The target is a DUF1722 domain-containing protein from Paenibacillus.

Target sequence: MNQAPQAIPSHLINDRYWKGTLHLFLNHGKLSRFLTDDFIDLQSARIAGDKLKRISAPWSQSEKFLLNLALHLFNERHKVNLSDMDYLDPHNKALAFEALRLRFG

Starting minibinder sequence: GESEEERYERIIRRAARSGSSNAILLFLYIWRVGGNRELFRRAYRRLARRDPPLARRVRRLFARLGREIFGLTDEEIEEILRSA

Modelled complex:
């Protein structure tokens, strides 16, 4: 094996698109289970959003919303309805607000 | 339920066992993207008490990434981990 060590892409270091999304994936119990190479690809700066949405079909309304928010903050093609924040308990609502602050603040 | 420390310990444990991309993601989040250094330290100390061999692996991985990718000195890495 003669591969050089992989460089960390500079866009990850300074990219506020990742900040909000990573906050949700790291701090939500369900989402944190998907912090794996199967779903998050640091080298190409991609998240397997369509695969995650398929997997999330049986999840609760609050879990689905937090996934959609995490995906939206990274790639706007994933849409969210902010009225769905009404389904969040106080803990998950605080996560959503912090993710927004990290992304846009 | 699961505390923030317990969740971070679970995530750290999985990253150490799974290999490179989750460890890099955690390092980027904690060091550069806006992570909680003190929460990471507490989770690391908790892991070190409960599974010392795995904690040593985490320390080696964090030090390697810090030196090779971010150019950190051993002293800077120790300050981040501050396990003593």

All structures and binding outcomes here are computed predictions, and none has been measured.

Now, when it comes to R7N/Y29L, predicted binding gets worse than in the starting design, our first baseline. There, binder R7 hydrogen-bonds to the backbone of target L26 and lies against target N27, while binder Y29 rests on target L22. The variant has no reliable placement on the target. Asparagine may lack arginine's reach, and leucine offers less surface than tyrosine, but the two effects cannot be separated.

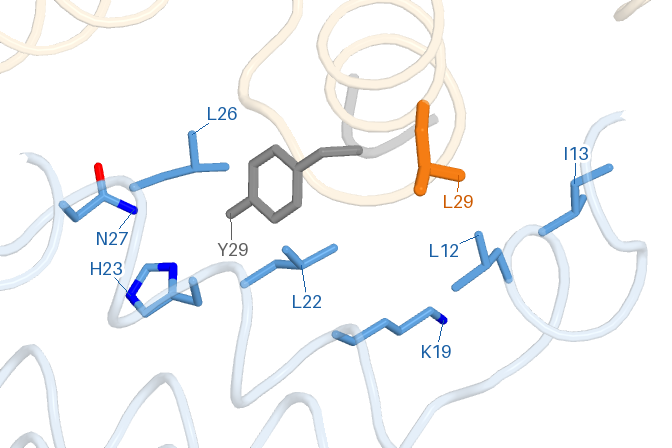
Y29L, laid onto the baseline's pose near target L22, H23 and L26, with the old side chain gray, the new one orange and target residues blue. Throughout, dashed lines are the polar contacts of just the one model drawn; some don't hold up in repeat predictions, and the text doesn't count them.

According to the prediction, Y8T/N22I makes the binder far worse at holding the target. Binder Y8 only grazes target N27, and binder N22 only grazes target T36 and D37, yet the variant has no convincing pose. Such light contacts explain little. Both new side chains branch at the beta carbon, which may unsettle the helices that carry them.

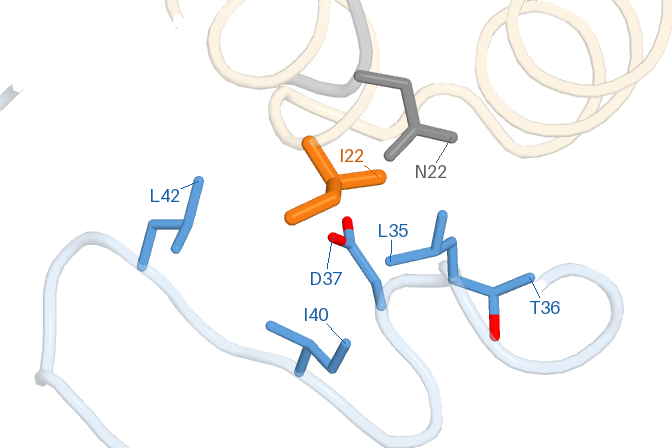
N22I beside target L35, T36, D37 and I40.

The thing to know about R7K/L26A is that it greatly weakens the modelled interaction. Lysine keeps the charge of binder R7 but lacks its flat guanidinium group, which may matter for bonding to the target backbone. In helix 2, binder L26 just brushes the target's own L26, and alanine removes most of that side chain. The new contacts are uncertain, and either change could be responsible.

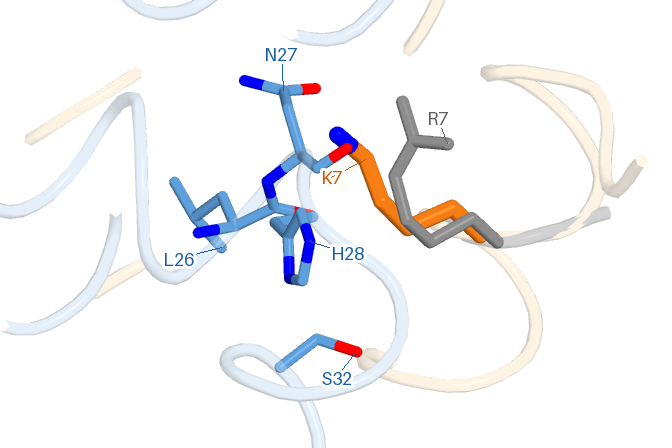
R7K, laid onto the baseline's pose near target L26, N27 and S32.

Relative to the baseline, R7M/Y29H seems in the model to strongly disfavor complex formation. No dependable pose emerges. Methionine is long, but its side chain cannot donate the hydrogen bond that binder R7 gives to target L26. Histidine keeps a ring at binder position 29, though a smaller, more polar one that may cover target L22 less well.

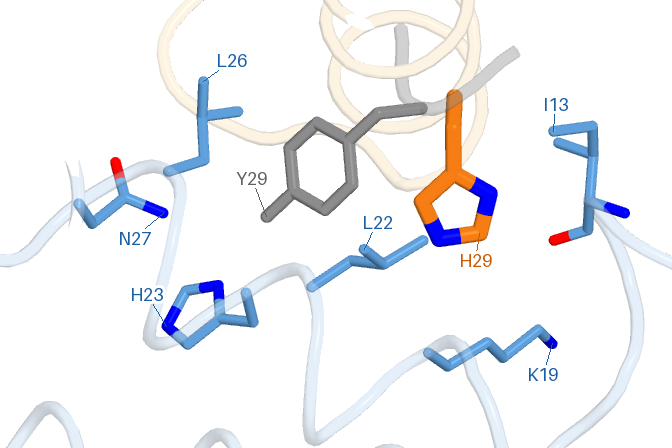
Y29H with target L22, H23, L26 and N27.

When it comes to R7K/L25V, predicted binding gets much worse. Again the arginine that reaches the target backbone is gone. In helix 2, binder L25 makes a hydrophobic contact with target L42, and the shorter valine might fall short of it, though the model cannot place the variant well enough to tell.

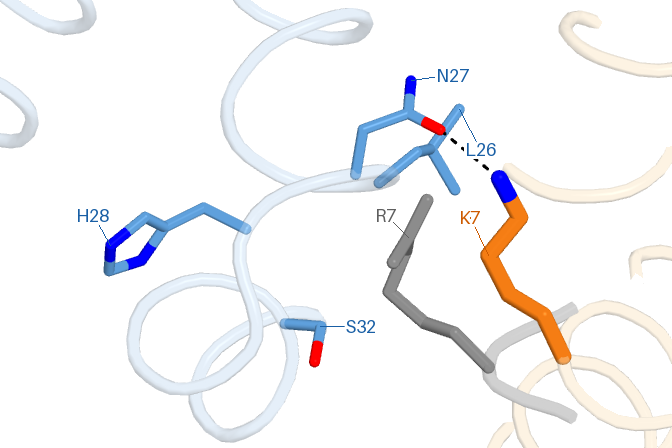
R7K beside target L26, N27, H28 and S32.

By the prediction, Y8N/V33Y leaves the binder much less able to hold the target. Binder V33, in helix 2, sits against target K19, where a bulky tyrosine may not fit. Binder position 8 also loses the ring that skims target N27. Without a trustworthy pose, both explanations remain open.

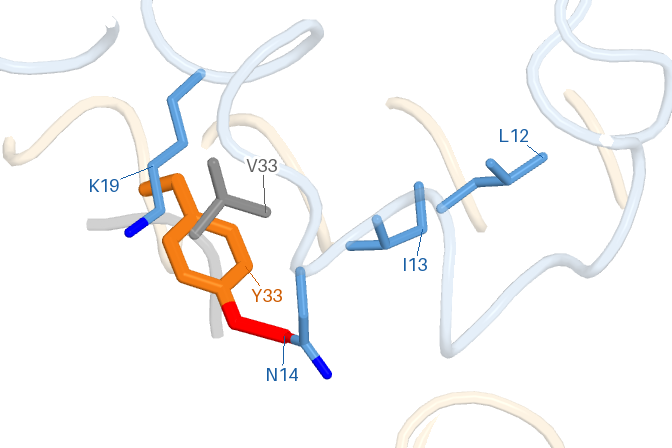
V33Y near target I13, N14 and K19.

The thing to know about R7S/R10S is that it sharply weakens the computed interaction. Both arginines project from binder helix 1, with R7 bonding to the backbone of target L26 and R10 to target S32. Serine can form hydrogen bonds too, but is probably too short to span these gaps. The variant finds no clear seat on the target.

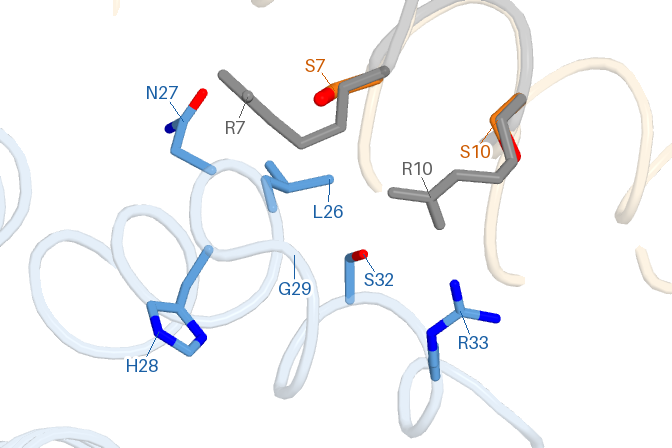
R7S/R10S, overlaid on the baseline's pose with target L26, N27, S32 and R33.

Compared with the baseline, L25M/L26D is predicted to disfavor complex formation heavily. Methionine replaces the branched binder leucine on target L42 with a more flexible chain. Next door, aspartate brings a charge toward hydrophobic target L26, where shedding water would probably be costly. The variant's own pose is unresolved.

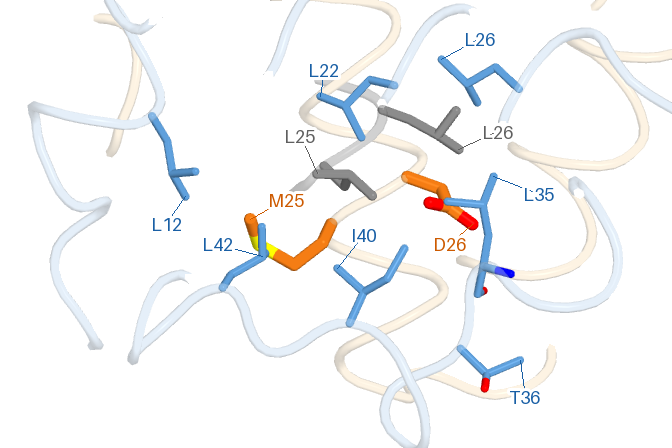
L25M/L26D, laid onto the baseline's pose among target L22, L26, L35 and L42.

Now, with E5L/L25E, expected binding gets far worse. Binder E5, in helix 1, has no lasting contact with the target, so suspicion falls on the glutamate that replaces the leucine against target L42. A carboxylate is a poor partner for a hydrocarbon side chain. Still, the variant cannot be placed reliably, and an effect of E5L is not excluded.

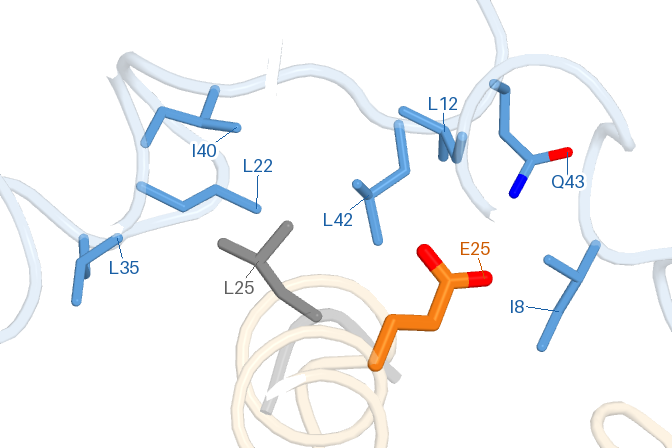
L25E, overlaid on the baseline's pose near target L22, I40 and L42.

According to the prediction, V33I/I69N makes the binder better at holding the target. Binder I33 keeps valine's contact with target K19, and its extra carbon may suit the nonpolar stem of that lysine. In helix 4, binder I69 rests on target I8, whereas N69 only skims target A7 and I8. Elsewhere, binder R14 no longer holds its positive charge close to target R33, which may relieve repulsion. Neither change can be credited alone, and both enter the new baseline.

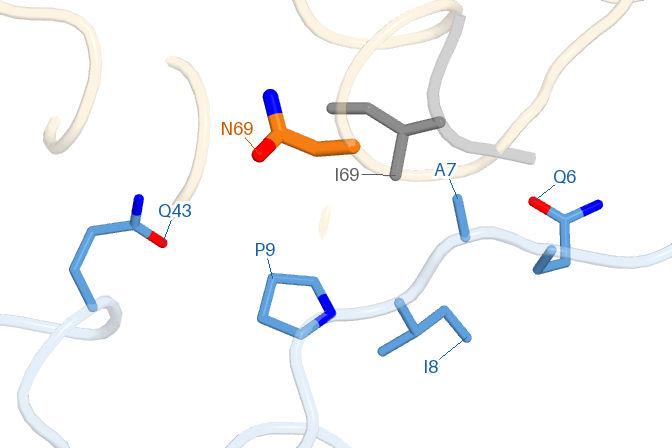
I69N beside target A7, I8 and P9.

The point about R7L/T73R is that it greatly weakens the predicted interaction. In this baseline, binder R7 bonds to the backbones of target L26 and N27 and lies along target N27 and S32. Leucine's side chain can make no such bonds. Binder T73 sits in a loop without steady target contact, so the loss of R7 is the likelier cause, although the variant's placement is uncertain.

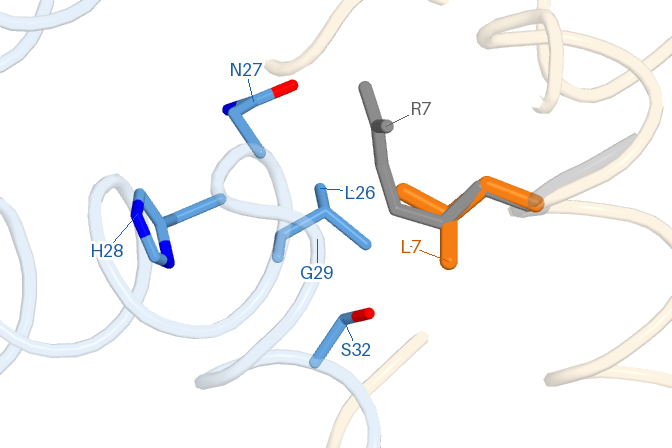
R7L, laid onto the baseline's pose by target L26, N27 and S32.

Relative to the baseline, L26Y/E68A seems in the model to disfavor complex formation. Binder L26 has no persistent contact here, while Y26 presses on target L22 and L26. In helix 4, A68 loses glutamate's faint touch on target A7. The pose shifts, bringing binder F27 onto target L26 and binder Y29 onto target K19. Notice that added contacts need not mean improvement: the large ring may push the binder into a poorer overall fit.

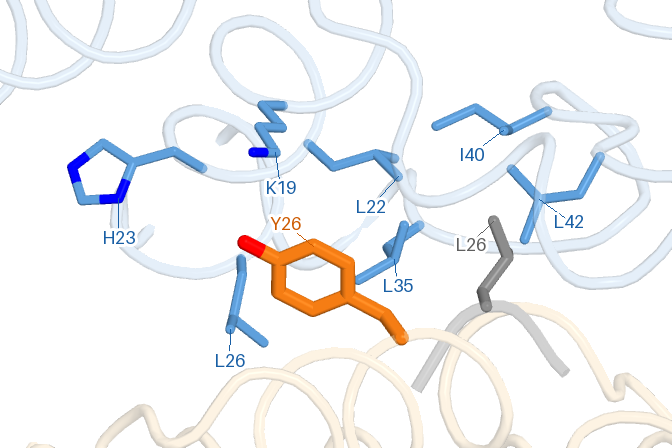
L26Y among target K19, L22, H23 and L26.

Now, when it comes to N22M/L26I, predicted binding gets better. Binder N22 only brushes target D37 and I40, but M22 settles against target L35, T36, D37 and I40. A long, flexible, nonpolar chain plausibly fills this patch in a way that the shorter isoleucine tried earlier cannot. Binder I26 gains a light touch on target L26. Elsewhere, binder Y8 now leans on target N27 and binder N36 hydrogen-bonds to it, while binder I11 loses contact with target L35. The gain belongs to the pair, and both changes are carried forward.

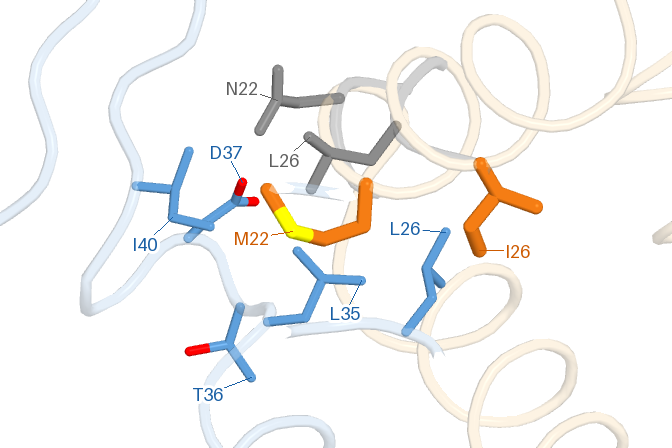
N22M/L26I with target L26, L35, T36, D37 and I40, the old binder laid onto the new pose.

The prediction is that S21E/R32K makes the binder far worse at holding the target. Both positions lie in helix 2 and make only slight contacts, S21 with target D37 and L42, and R32 with target I13. Glutamate could be repelled by target D37, and lysine offers fewer hydrogen-bond donors than arginine. There is no credible pose in which to check either idea.

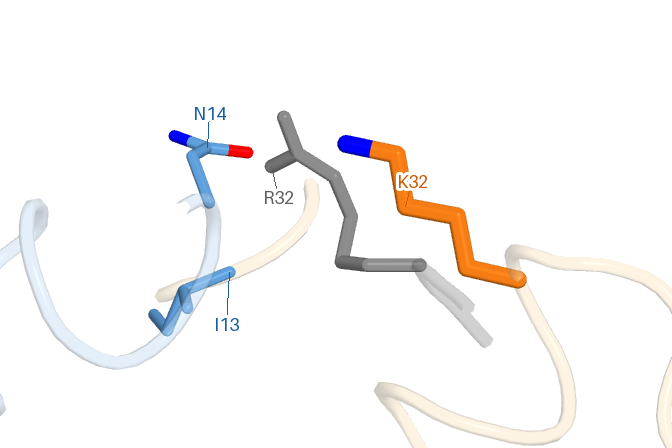
R32K next to target I13 and N14.

The thing to know about L25D/N36E is that it severely weakens the modelled interaction. Binder L25 now nestles among target W18, L22, I40 and L42, a hydrophobic cluster that should be inhospitable to aspartate. The loop change may also disturb the bond from binder N36 to target N27. The model settles on no clear arrangement for this variant.

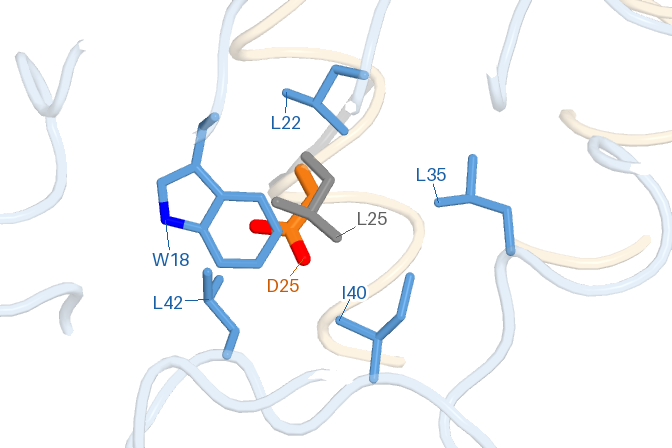
L25D, laid onto the baseline's pose among target W18, L22, I40 and L42.

Relative to the baseline, I11L/L65Q is predicted to favor complex formation. In helix 1, binder L11 touches target L26 and S32 just as isoleucine does, and position 65 in helix 4 has no steady target contact before or after. These local contacts do not explain the gain. Elsewhere, binder R14 comes to rest on target R33 and binder S21 bonds to target D37, while binder N36 loses its bond to target N27. This suggests a subtle readjustment, and both changes join the baseline.

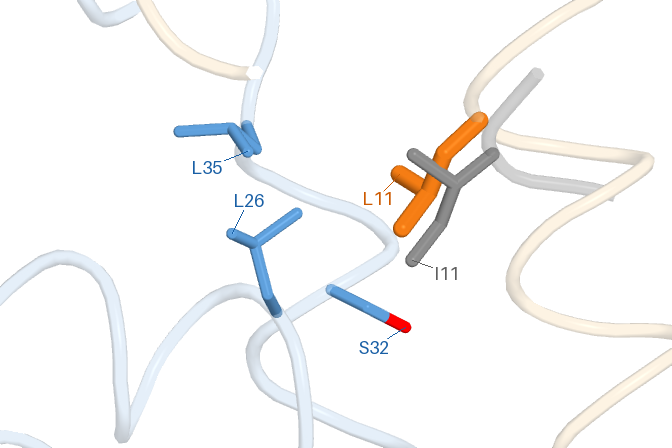
I11L beside target L26, S32 and L35.

When it comes to R14E/L25E, computed binding gets much worse. Binder R14 bonds to the backbone of target S32 and lies against target R33 and T36. Glutamate might look attractive beside target R33, but it cannot replace arginine as a hydrogen-bond donor. The other glutamate would face the hydrophobic cluster around binder position 25. Either could account for the lack of a dependable pose.

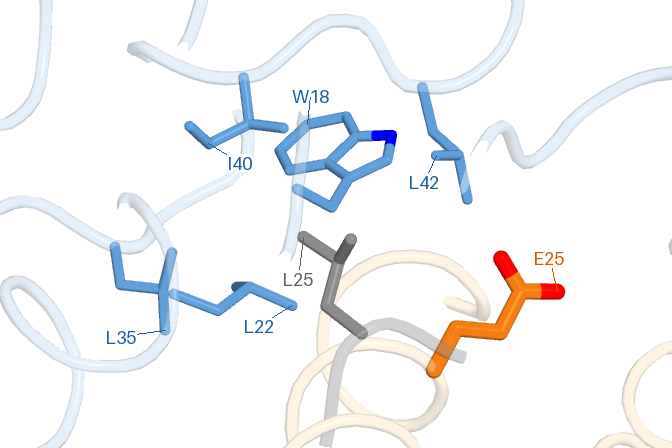
L25E, overlaid on the baseline's pose with target W18, L22, I40 and L42.

According to the prediction, Y29T/N69T makes the binder much worse at holding the target. Binder Y29 does double duty in this baseline, covering target L22, H23 and L26 while hydrogen-bonding to target H23 and N27. Threonine keeps a hydroxyl but probably lacks the reach for either job. Binder N69, now resting on target I8, changes too, and the variant's contacts cannot be assigned.

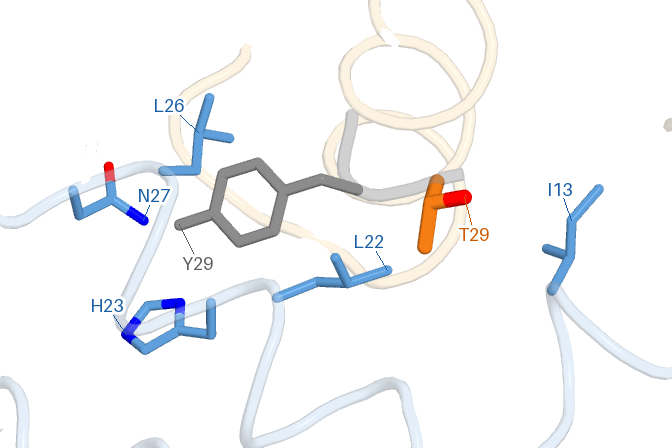
Y29T near target L22, H23, L26 and N27.

The thing to know about L11Q/N69F is that it greatly weakens the predicted interaction. Glutamine puts a polar amide where binder L11 meets target L26 and S32, which may spoil the hydrophobic part of that contact. Phenylalanine at binder position 69 may be too bulky beside target I8. No reliable pose distinguishes these possibilities, and the baseline stands.

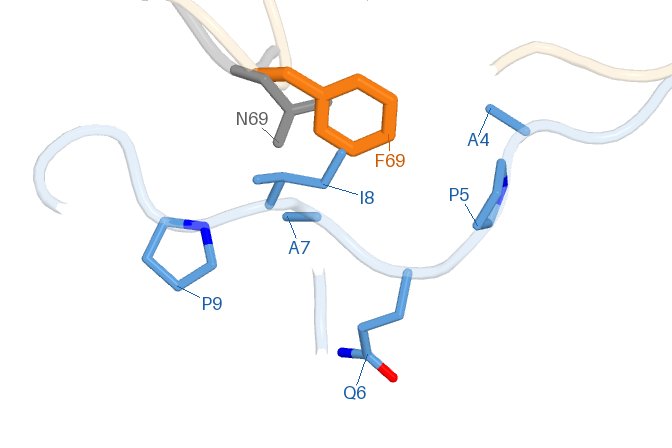
N69F beside target Q6, A7, I8 and P9.

The best design overall carries I11L/N22M/L26I/V33I/L65Q/I69N. It is predicted to bind far better than the start, and its interface is modelled with confidence.

Final sequence: GESEEERYERLIRRAARSGSSMAILIFLYIWRIGGNRELFRRAYRRLARRDPPLARRVRRLFARQGRENFGLTDEEIEEILRSA

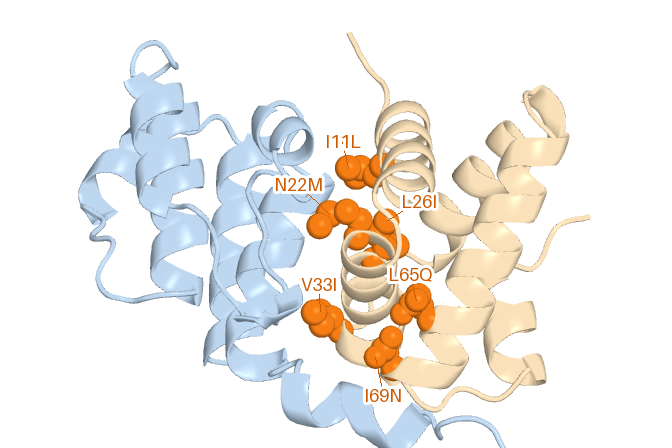
The whole final complex, with the target pale blue, the binder pale orange and the side chains that differ from the start as orange spheres.

What does this target want from a binder? Because the changes come in pairs, the lessons for single positions are inferences. The predictions favor a hydrophobic center on binder helix 2. Binder L25 sits among target W18, L22, I40 and L42, supported by binder I24 and L28, and a flexible M22 reaches target L35, T36 and I40. Binder Y29 supplies both a ring and hydrogen bonds to target H23 and N27, while medium-sized aliphatic side chains suit binder positions 26 and 33.

Around that center, the predictions favor long hydrogen-bond donors on helix 1: binder R7 for the backbone of target L26 and N27, and binder R10 and R14 for target S32. Among them, binder Y8 bonds to target N27 and a nonpolar L11 meets target L26. In the final model, the small binder S21 bonds to target D37, binder R32 forms a salt bridge with target D15, and binder N69 rests on target I8.

The predictions disfavor every tested variant that replaces binder R7, L25 or Y29, even conservatively. They also argue against acidic side chains at binder positions 21, 25 and 26, a polar one at 11, and bulky rings at 26, 33 and 69.